Designing a nanobody against a LuxR C-terminal-related transcriptional regulator from Actinomycetes

Target sequence: MSTNSRTASLDAPALSPRERQIMIEWILSDRKSDVCGKLHIAPGTMNSHLSRIREKYDRVGRPAPTKAALLARALQDGYLDLHQL

Starting nanobody, numbered sequentially along its chain: QVKLEESGGGLVQAGGSLRLSCAASGRTSSINVVGWFRQTPGKERELVAAIRISDGSTHYADSVKGRFTISRDNAKSTVYLQMNSLKPEDTAVYYCAALLYGAPDFYWGPGTQVTVSS

Here is the predicted structure of the unmutated complex.
Amino acid sequence: MSTNSRTASLDAPALSPRERQIMIEWILSDRKSDVCGKLHIAPGTMNSHLSRIREKYDRVGRPAPTKAALLARALQDGYLDLHQL
Amino acid sequence: QVKLEESGGGLVQAGGSLRLSCAASGRTSSINVVGWFRQTPGKERELVAAIRISDGSTHYADSVKGRFTISRDNAKSTVYLQMNSLKPEDTAVYYCAALLYGAPDFYWGPGTQVTVSS
């Protein structure tokens, strides 16, 4: 362990740009159908990407079984910026 | 370790307002992000609003934009959720959550009930 670089010690999964997009949109939405409509994808396609995202996080020892856990991952990995419009 | 405690929940008529408070104690200087989540029976907790403590940047769920405001008082280690123009659909248990630098997951408060009657 680097004693002075603690914030960068988390292993990041290899998410594709599309997986990052689906993850972020899911985190921010109330319903999967809203994400599917916005991104023009089928529900089965969305579910497959979410399963793959979770599998990738499992492989790096950072399981994300809930939506709140996915939010924590997105914030830690820098995929989600907090912006005020 | 950090401990979070929500307050300010209750019963309110549609169109009304409530202000929720989340008081943090413990390792509060390590808090990166505080979020408000809400949960209805049979559903997962969903993000309502979040604030980054270092710079005050915010994010809101689409369903609450323009009606809810998250804010912070770093001197009191407290985060607020001002909820205006409340709708029956906003009825839920509201949770405060903190993500600390280096921590794997959010720390959660016990939750406070908000009930919006029509």

All structures and outcomes here were computed rather than measured, with each swap's effect inferred from a prediction of the complex.

1. For S57->A, in CDR2, predicted binding held steady. S57 had only grazed target L82, whereas alanine rested against target H83. Binder R52 gained a salt bridge to target D81, and both R52 and binder D55 hydrogen-bonded to H83, but binder H59 lost contact with L82. These changes may have cancelled out. The starting design remained the template, the best design so far, on which each round was built.

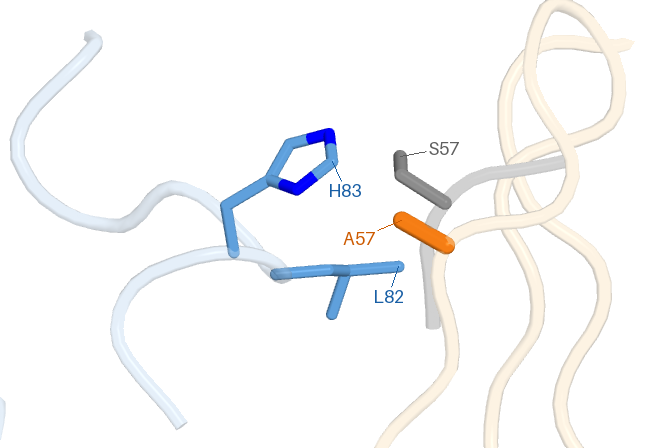
S57->A near target L82 and H83, with the old side chain gray, the new one orange and target residues blue. In every panel, a dashed line is a polar contact in that particular model; the description keeps to bonds found in a majority of the models.

2. The thing to know about L99->P/F106->L, both in CDR3, was that it greatly weakened the predicted interaction. L99 had lain against target A72 and L75, and F106 against L71 and A72, a hydrophobic patch on one helix. The variant could not be placed reliably. Proline constrains the backbone and leucine is smaller than phenylalanine, so either could have spoiled the fit.

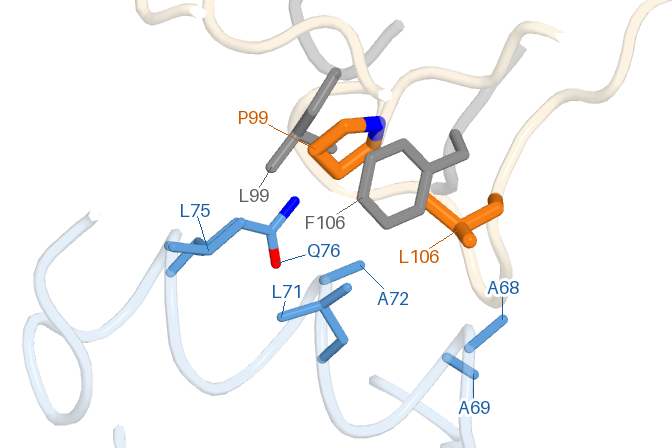
L99->P/F106->L beside target L71, A72 and L75.

3. Variant R52->K/L99->N had far lower predicted affinity than the template. R52, in CDR2, had only brushed target L75 and L82, and lysine kept its charge. Asparagine put a polar amide where leucine had covered target A72 and L75. That seemed the likelier problem, but the swaps were not separated and no dependable binding position emerged.

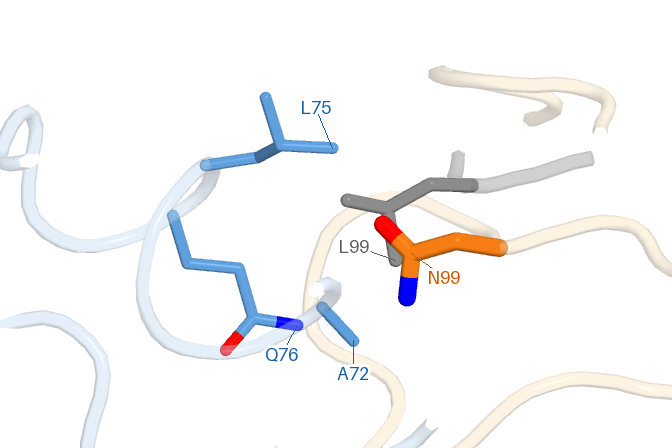
L99->N near target A72, L75 and Q76.

4. For the L99->W variant, modelled binding deteriorated sharply. Leucine's fit against target A72 and L75 gave way to an uncertain complex. This swap came alone and kept the position hydrophobic, which suggested that shape mattered too: the broad, rigid indole may not have fitted where leucine did.

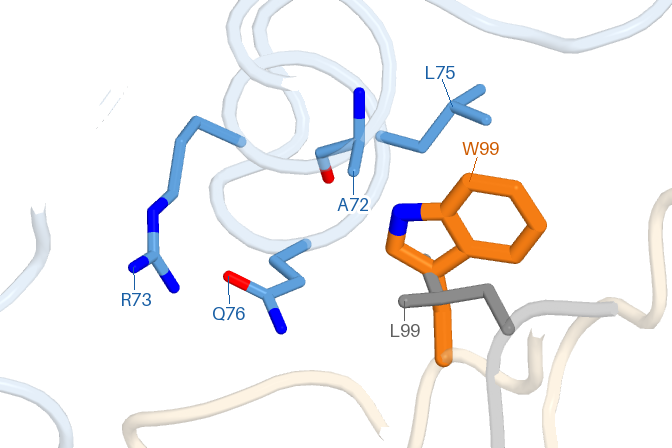
L99->W near target A72, R73, L75 and Q76.

5. Against the template, P104->D in CDR3 was predicted to make a better binder. Proline had offered only backbone hydrogen bonds, to target R73 and Q76. Aspartate kept the one to R73, nestled against target L10, R62 and R73, and formed salt bridges with both arginines. Meeting these positive charges with a carboxylate probably explained the gain. This variant became the template.

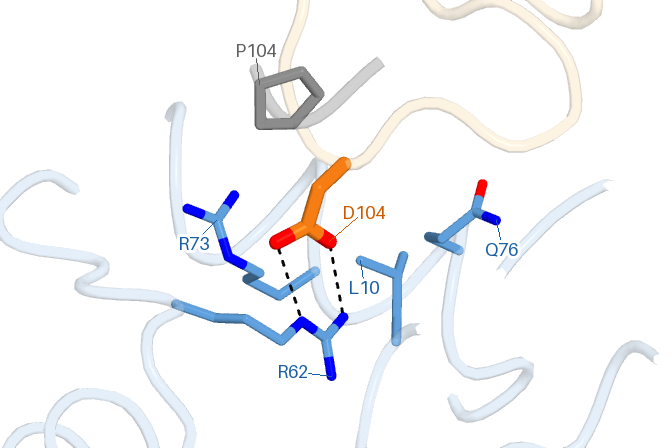
P104->D among target L10, R62, R73 and Q76.

6. With V33->Q, in CDR1, computed binding fell far below the template's. Valine had no consistent target contact in this template, while glutamine reached target L75 and L82. Added contact was not necessarily good contact: an amide pressed against leucines may lose water without finding a hydrogen-bond partner.

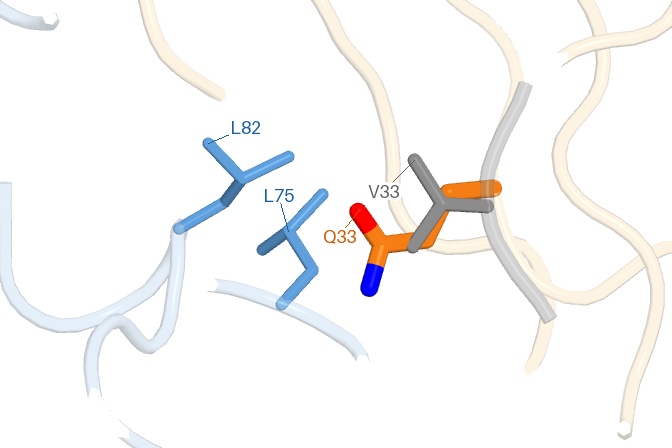
V33->Q beside target L75 and L82.

7. For D104->P/D105->S, predicted binding was much lower. The pair removed both neighbouring CDR3 acids, D104, which had paired with target R62 and R73, and D105, which had paired with R73. No trustworthy arrangement was found. Proline at 104 alone would merely have restored the starting design, so the size of the drop suggested that D105 mattered as well.

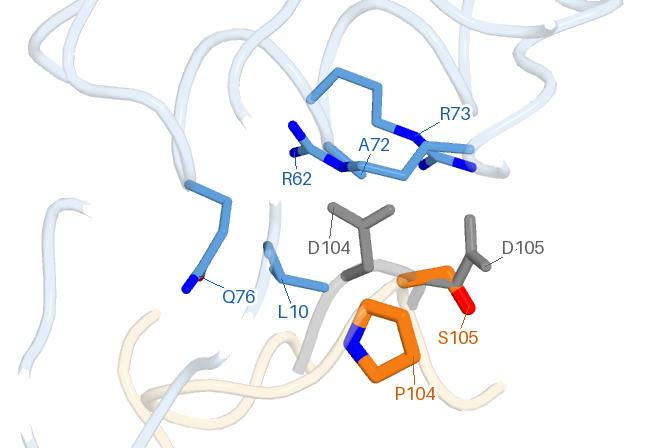
D104->P/D105->S laid onto the earlier design's pose, near target R62, R73 and Q76.

8. The notable thing about F106->M was how severely it weakened the predicted interaction. The phenyl ring had sat against target L71 and A72, and with methionine the nanobody had no convincing placement. Methionine is hydrophobic but slimmer and more flexible, so this patch seemed to favor a broad, rigid ring.

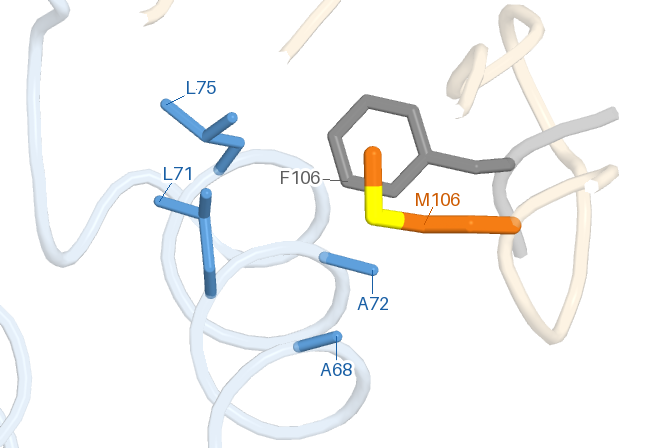
F106->M beside target A68, L71, A72 and L75.

9. Variant R52->F/D104->P showed lower predicted affinity than the template. Arginine had been in marginal contact with target D81 and L82, whereas phenylalanine settled against L75 and L82, chemically suitable partners. Proline, however, traded the salt bridges to target R62 and R73 for backbone hydrogen bonds alone, to R73 and Q76. Any benefit from the ring apparently did not cover that loss.

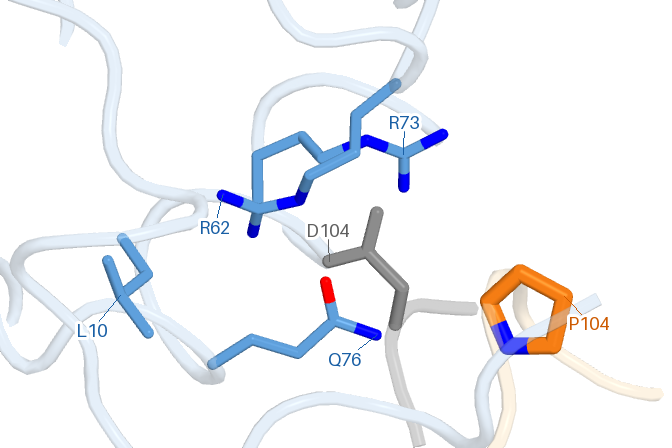
D104->P near target L10, R62, R73 and Q76.

10. For the D105->G variant, modelled binding deteriorated greatly. The salt bridge to target R73 vanished, and glycine only skimmed A72, R73 and Q76. Binder D104 also stopped lying snugly against R73. Besides removing a charge, glycine may have loosened the loop that positioned the neighbouring acid.

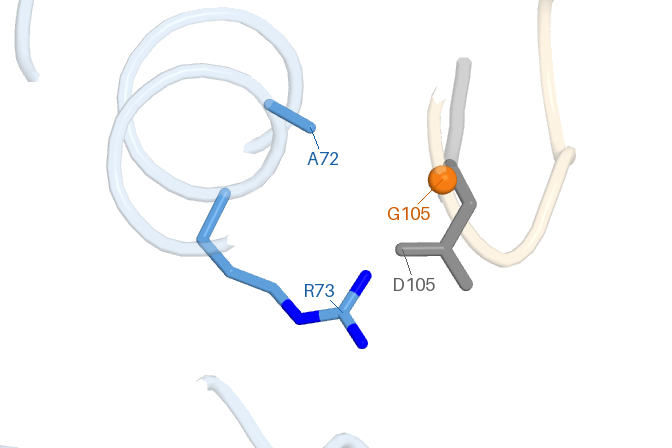
D105->G beside target A72 and R73.

11. Compared with the template, A103->S/D104->P in CDR3 was predicted to give a poorer binder. Alanine had hardly met target Q76, while serine made a backbone hydrogen bond to it. Proline retained the backbone bond to target R73 but gave up the salt bridges to R62 and R73. Their loss probably dominated, leaving serine's own effect unknown.

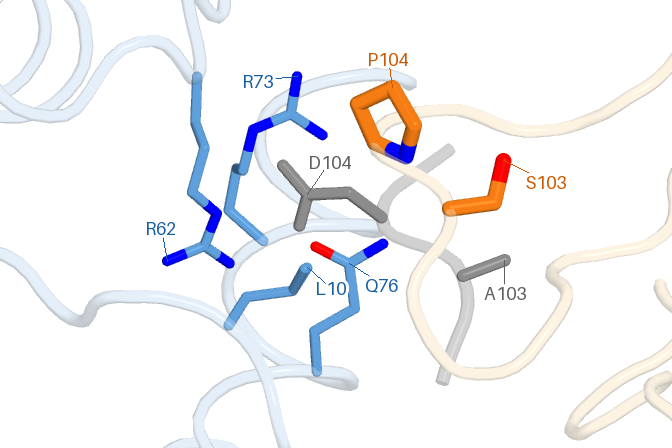
A103->S/D104->P near target R62, R73 and Q76.

12. After D104->E, computed binding declined relative to the template. Glutamate preserved the salt bridge and backbone hydrogen bond to target R73, but lost the bridge to R62 and the close fit against L10, R62 and R73. The charge was unchanged, so the extra methylene presumably left the carboxylate poorly placed to serve both arginines.

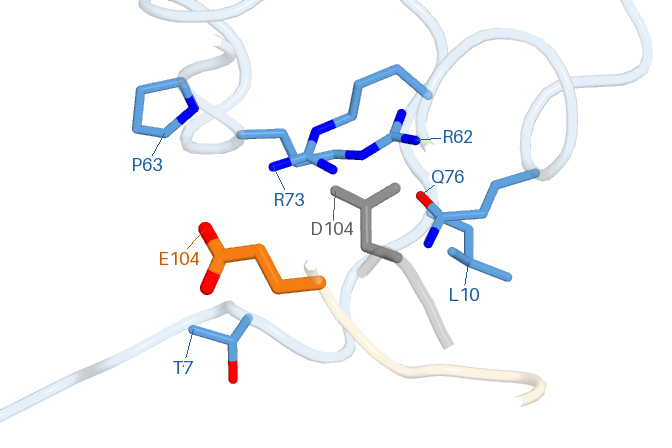
D104->E near target L10, R62 and R73.

13. For D105->L, predicted binding was lower. Leucine exchanged the salt bridge to target R73 for a nonpolar contact with target A69. The drop was smaller than with glycine, perhaps because leucine offered some packing and a less flexible backbone. Still, both results pointed to the value of the charge.

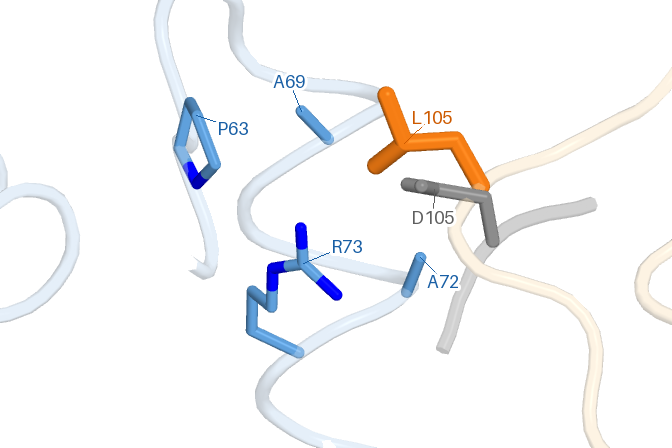
D105->L near target A69, A72 and R73.

14. The main point about D104->S was that it weakened the predicted interaction. Only the backbone hydrogen bond to target R73 survived, without aspartate's packing or its salt bridges to R62 and R73. Taken with proline and glutamate, serine suggested that this site preferred both a negative charge and a short reach.

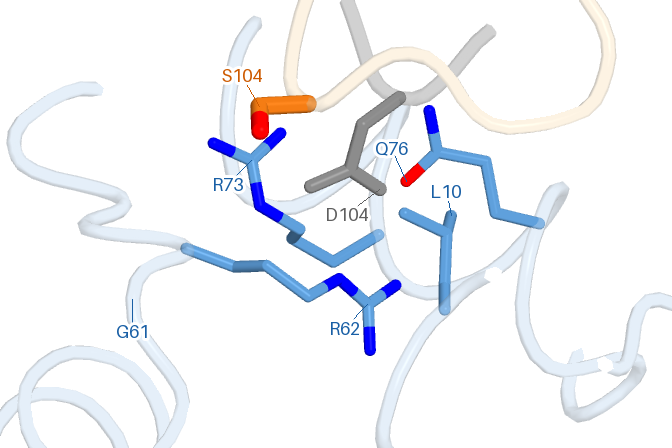
D104->S near target L10, R62 and R73.

15. Variant H59->W/L99->K came out far below the template in predicted affinity. H59, in CDR2, had rested on the target's terminal L85, and L99 on A72 and L75, but the variant's position could not be resolved with confidence. A charged lysine on that hydrophobic patch was a plausible cause, although the bulky tryptophan could also have contributed.

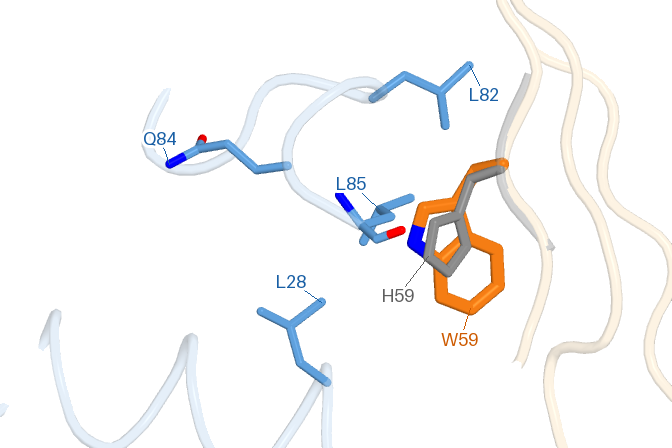
H59->W laid onto the earlier design's pose, near target L28, L82 and L85.

16. For the A50->I/T58->S variant, both swaps in CDR2, modelled binding improved greatly. Alanine had scarcely reached target L82, whereas isoleucine fitted against it. Position 58 stayed in glancing contact with L82 as either threonine or serine. Filling the gap beside a leucine with a larger hydrophobic group was the natural explanation, though neither swap was tested alone. The pair joined D104 in the new template.

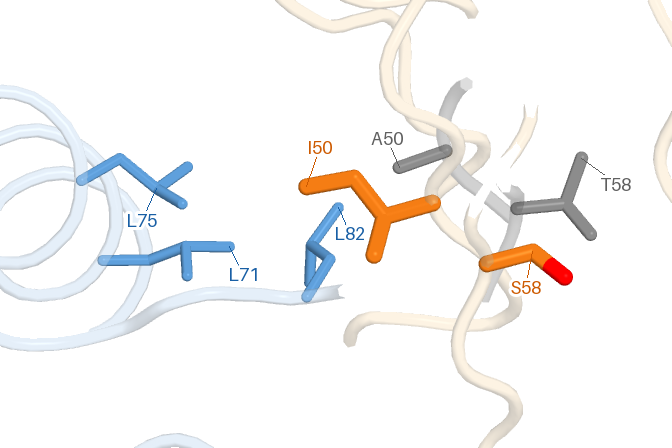
A50->I/T58->S near target L71, L75 and L82.

17. Against this template, S57->T/L99->I was predicted to leave a far poorer binder. Threonine kept serine's contact with target L82 but lost H83. Isoleucine kept leucine's contacts with target A72 and Q76 but lost L75. Binder D104 also lost its salt bridge to target R62 and its close fit against R62 and R73. Both new residues branch next to the backbone and may have shifted their loops, so neither could be blamed alone.

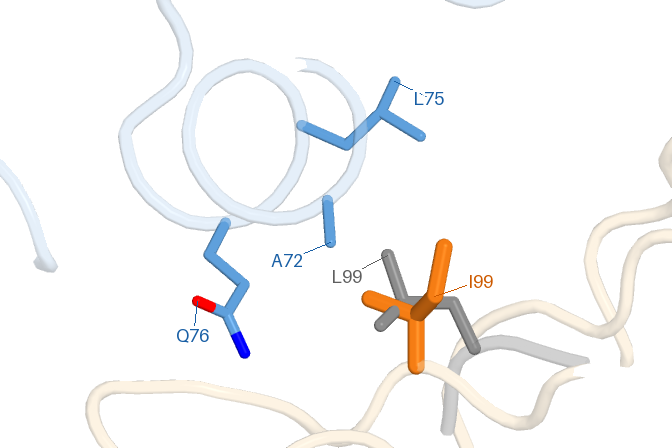
L99->I beside target A72, L75 and Q76.

The best design overall was the template from round 16, carrying A50->I/T58->S/P104->D. Its predicted binding was far better than the starting design's, and its modelled interface was moderately confident.

Final sequence: QVKLEESGGGLVQAGGSLRLSCAASGRTSSINVVGWFRQTPGKERELVAIIRISDGSSHYADSVKGRFTISRDNAKSTVYLQMNSLKPEDTAVYYCAALLYGADDFYWGPGTQVTVSS

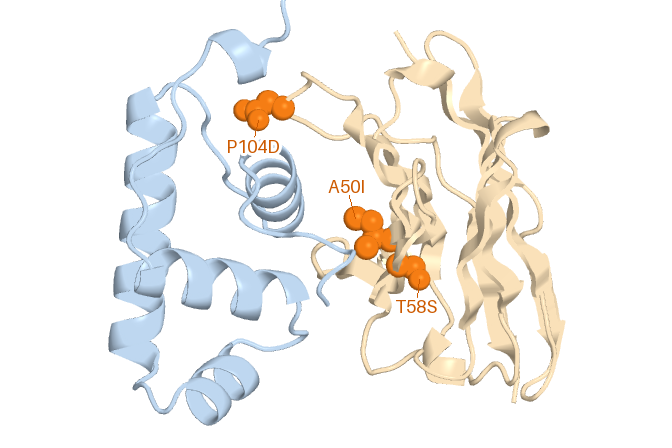
The whole final complex, with the target pale blue, the binder pale orange and side chains that differ from the start as orange spheres.

The predictions favored a binder that covered the target's hydrophobic surface and paired acids with its arginines. In CDR3, that meant leucine at 99 against target A72, L75 and Q76, and phenylalanine at 106 against A68, L71 and A72. Aspartate suited 104, where it engaged target R62 and R73, and 105, where it also paired with R73. In CDR2, they favored isoleucine at 50 against target L82, tested only together with serine at 58.

Binder V33 lay against target L75, S57 against L82 and H83, and H59 against L28 and L85, while L100 and A103 made backbone hydrogen bonds to Q76. The framework was never varied, but its F37 and L47 covered target L71, W108 covered A68, and E44 hydrogen-bonded to the backbone of K67. Binder E46 remained near the like-charged target D30, an untested possible liability.

The predictions argued against glutamine at 33, methionine at 106, lengthening the acid at 104, or neutralizing either aspartate. Every variant that replaced L99 fared far worse, though only tryptophan was tried alone. Even chemically similar replacements could cost predicted binding, so the favored side chains matched this target in shape as well as in charge or hydrophobicity.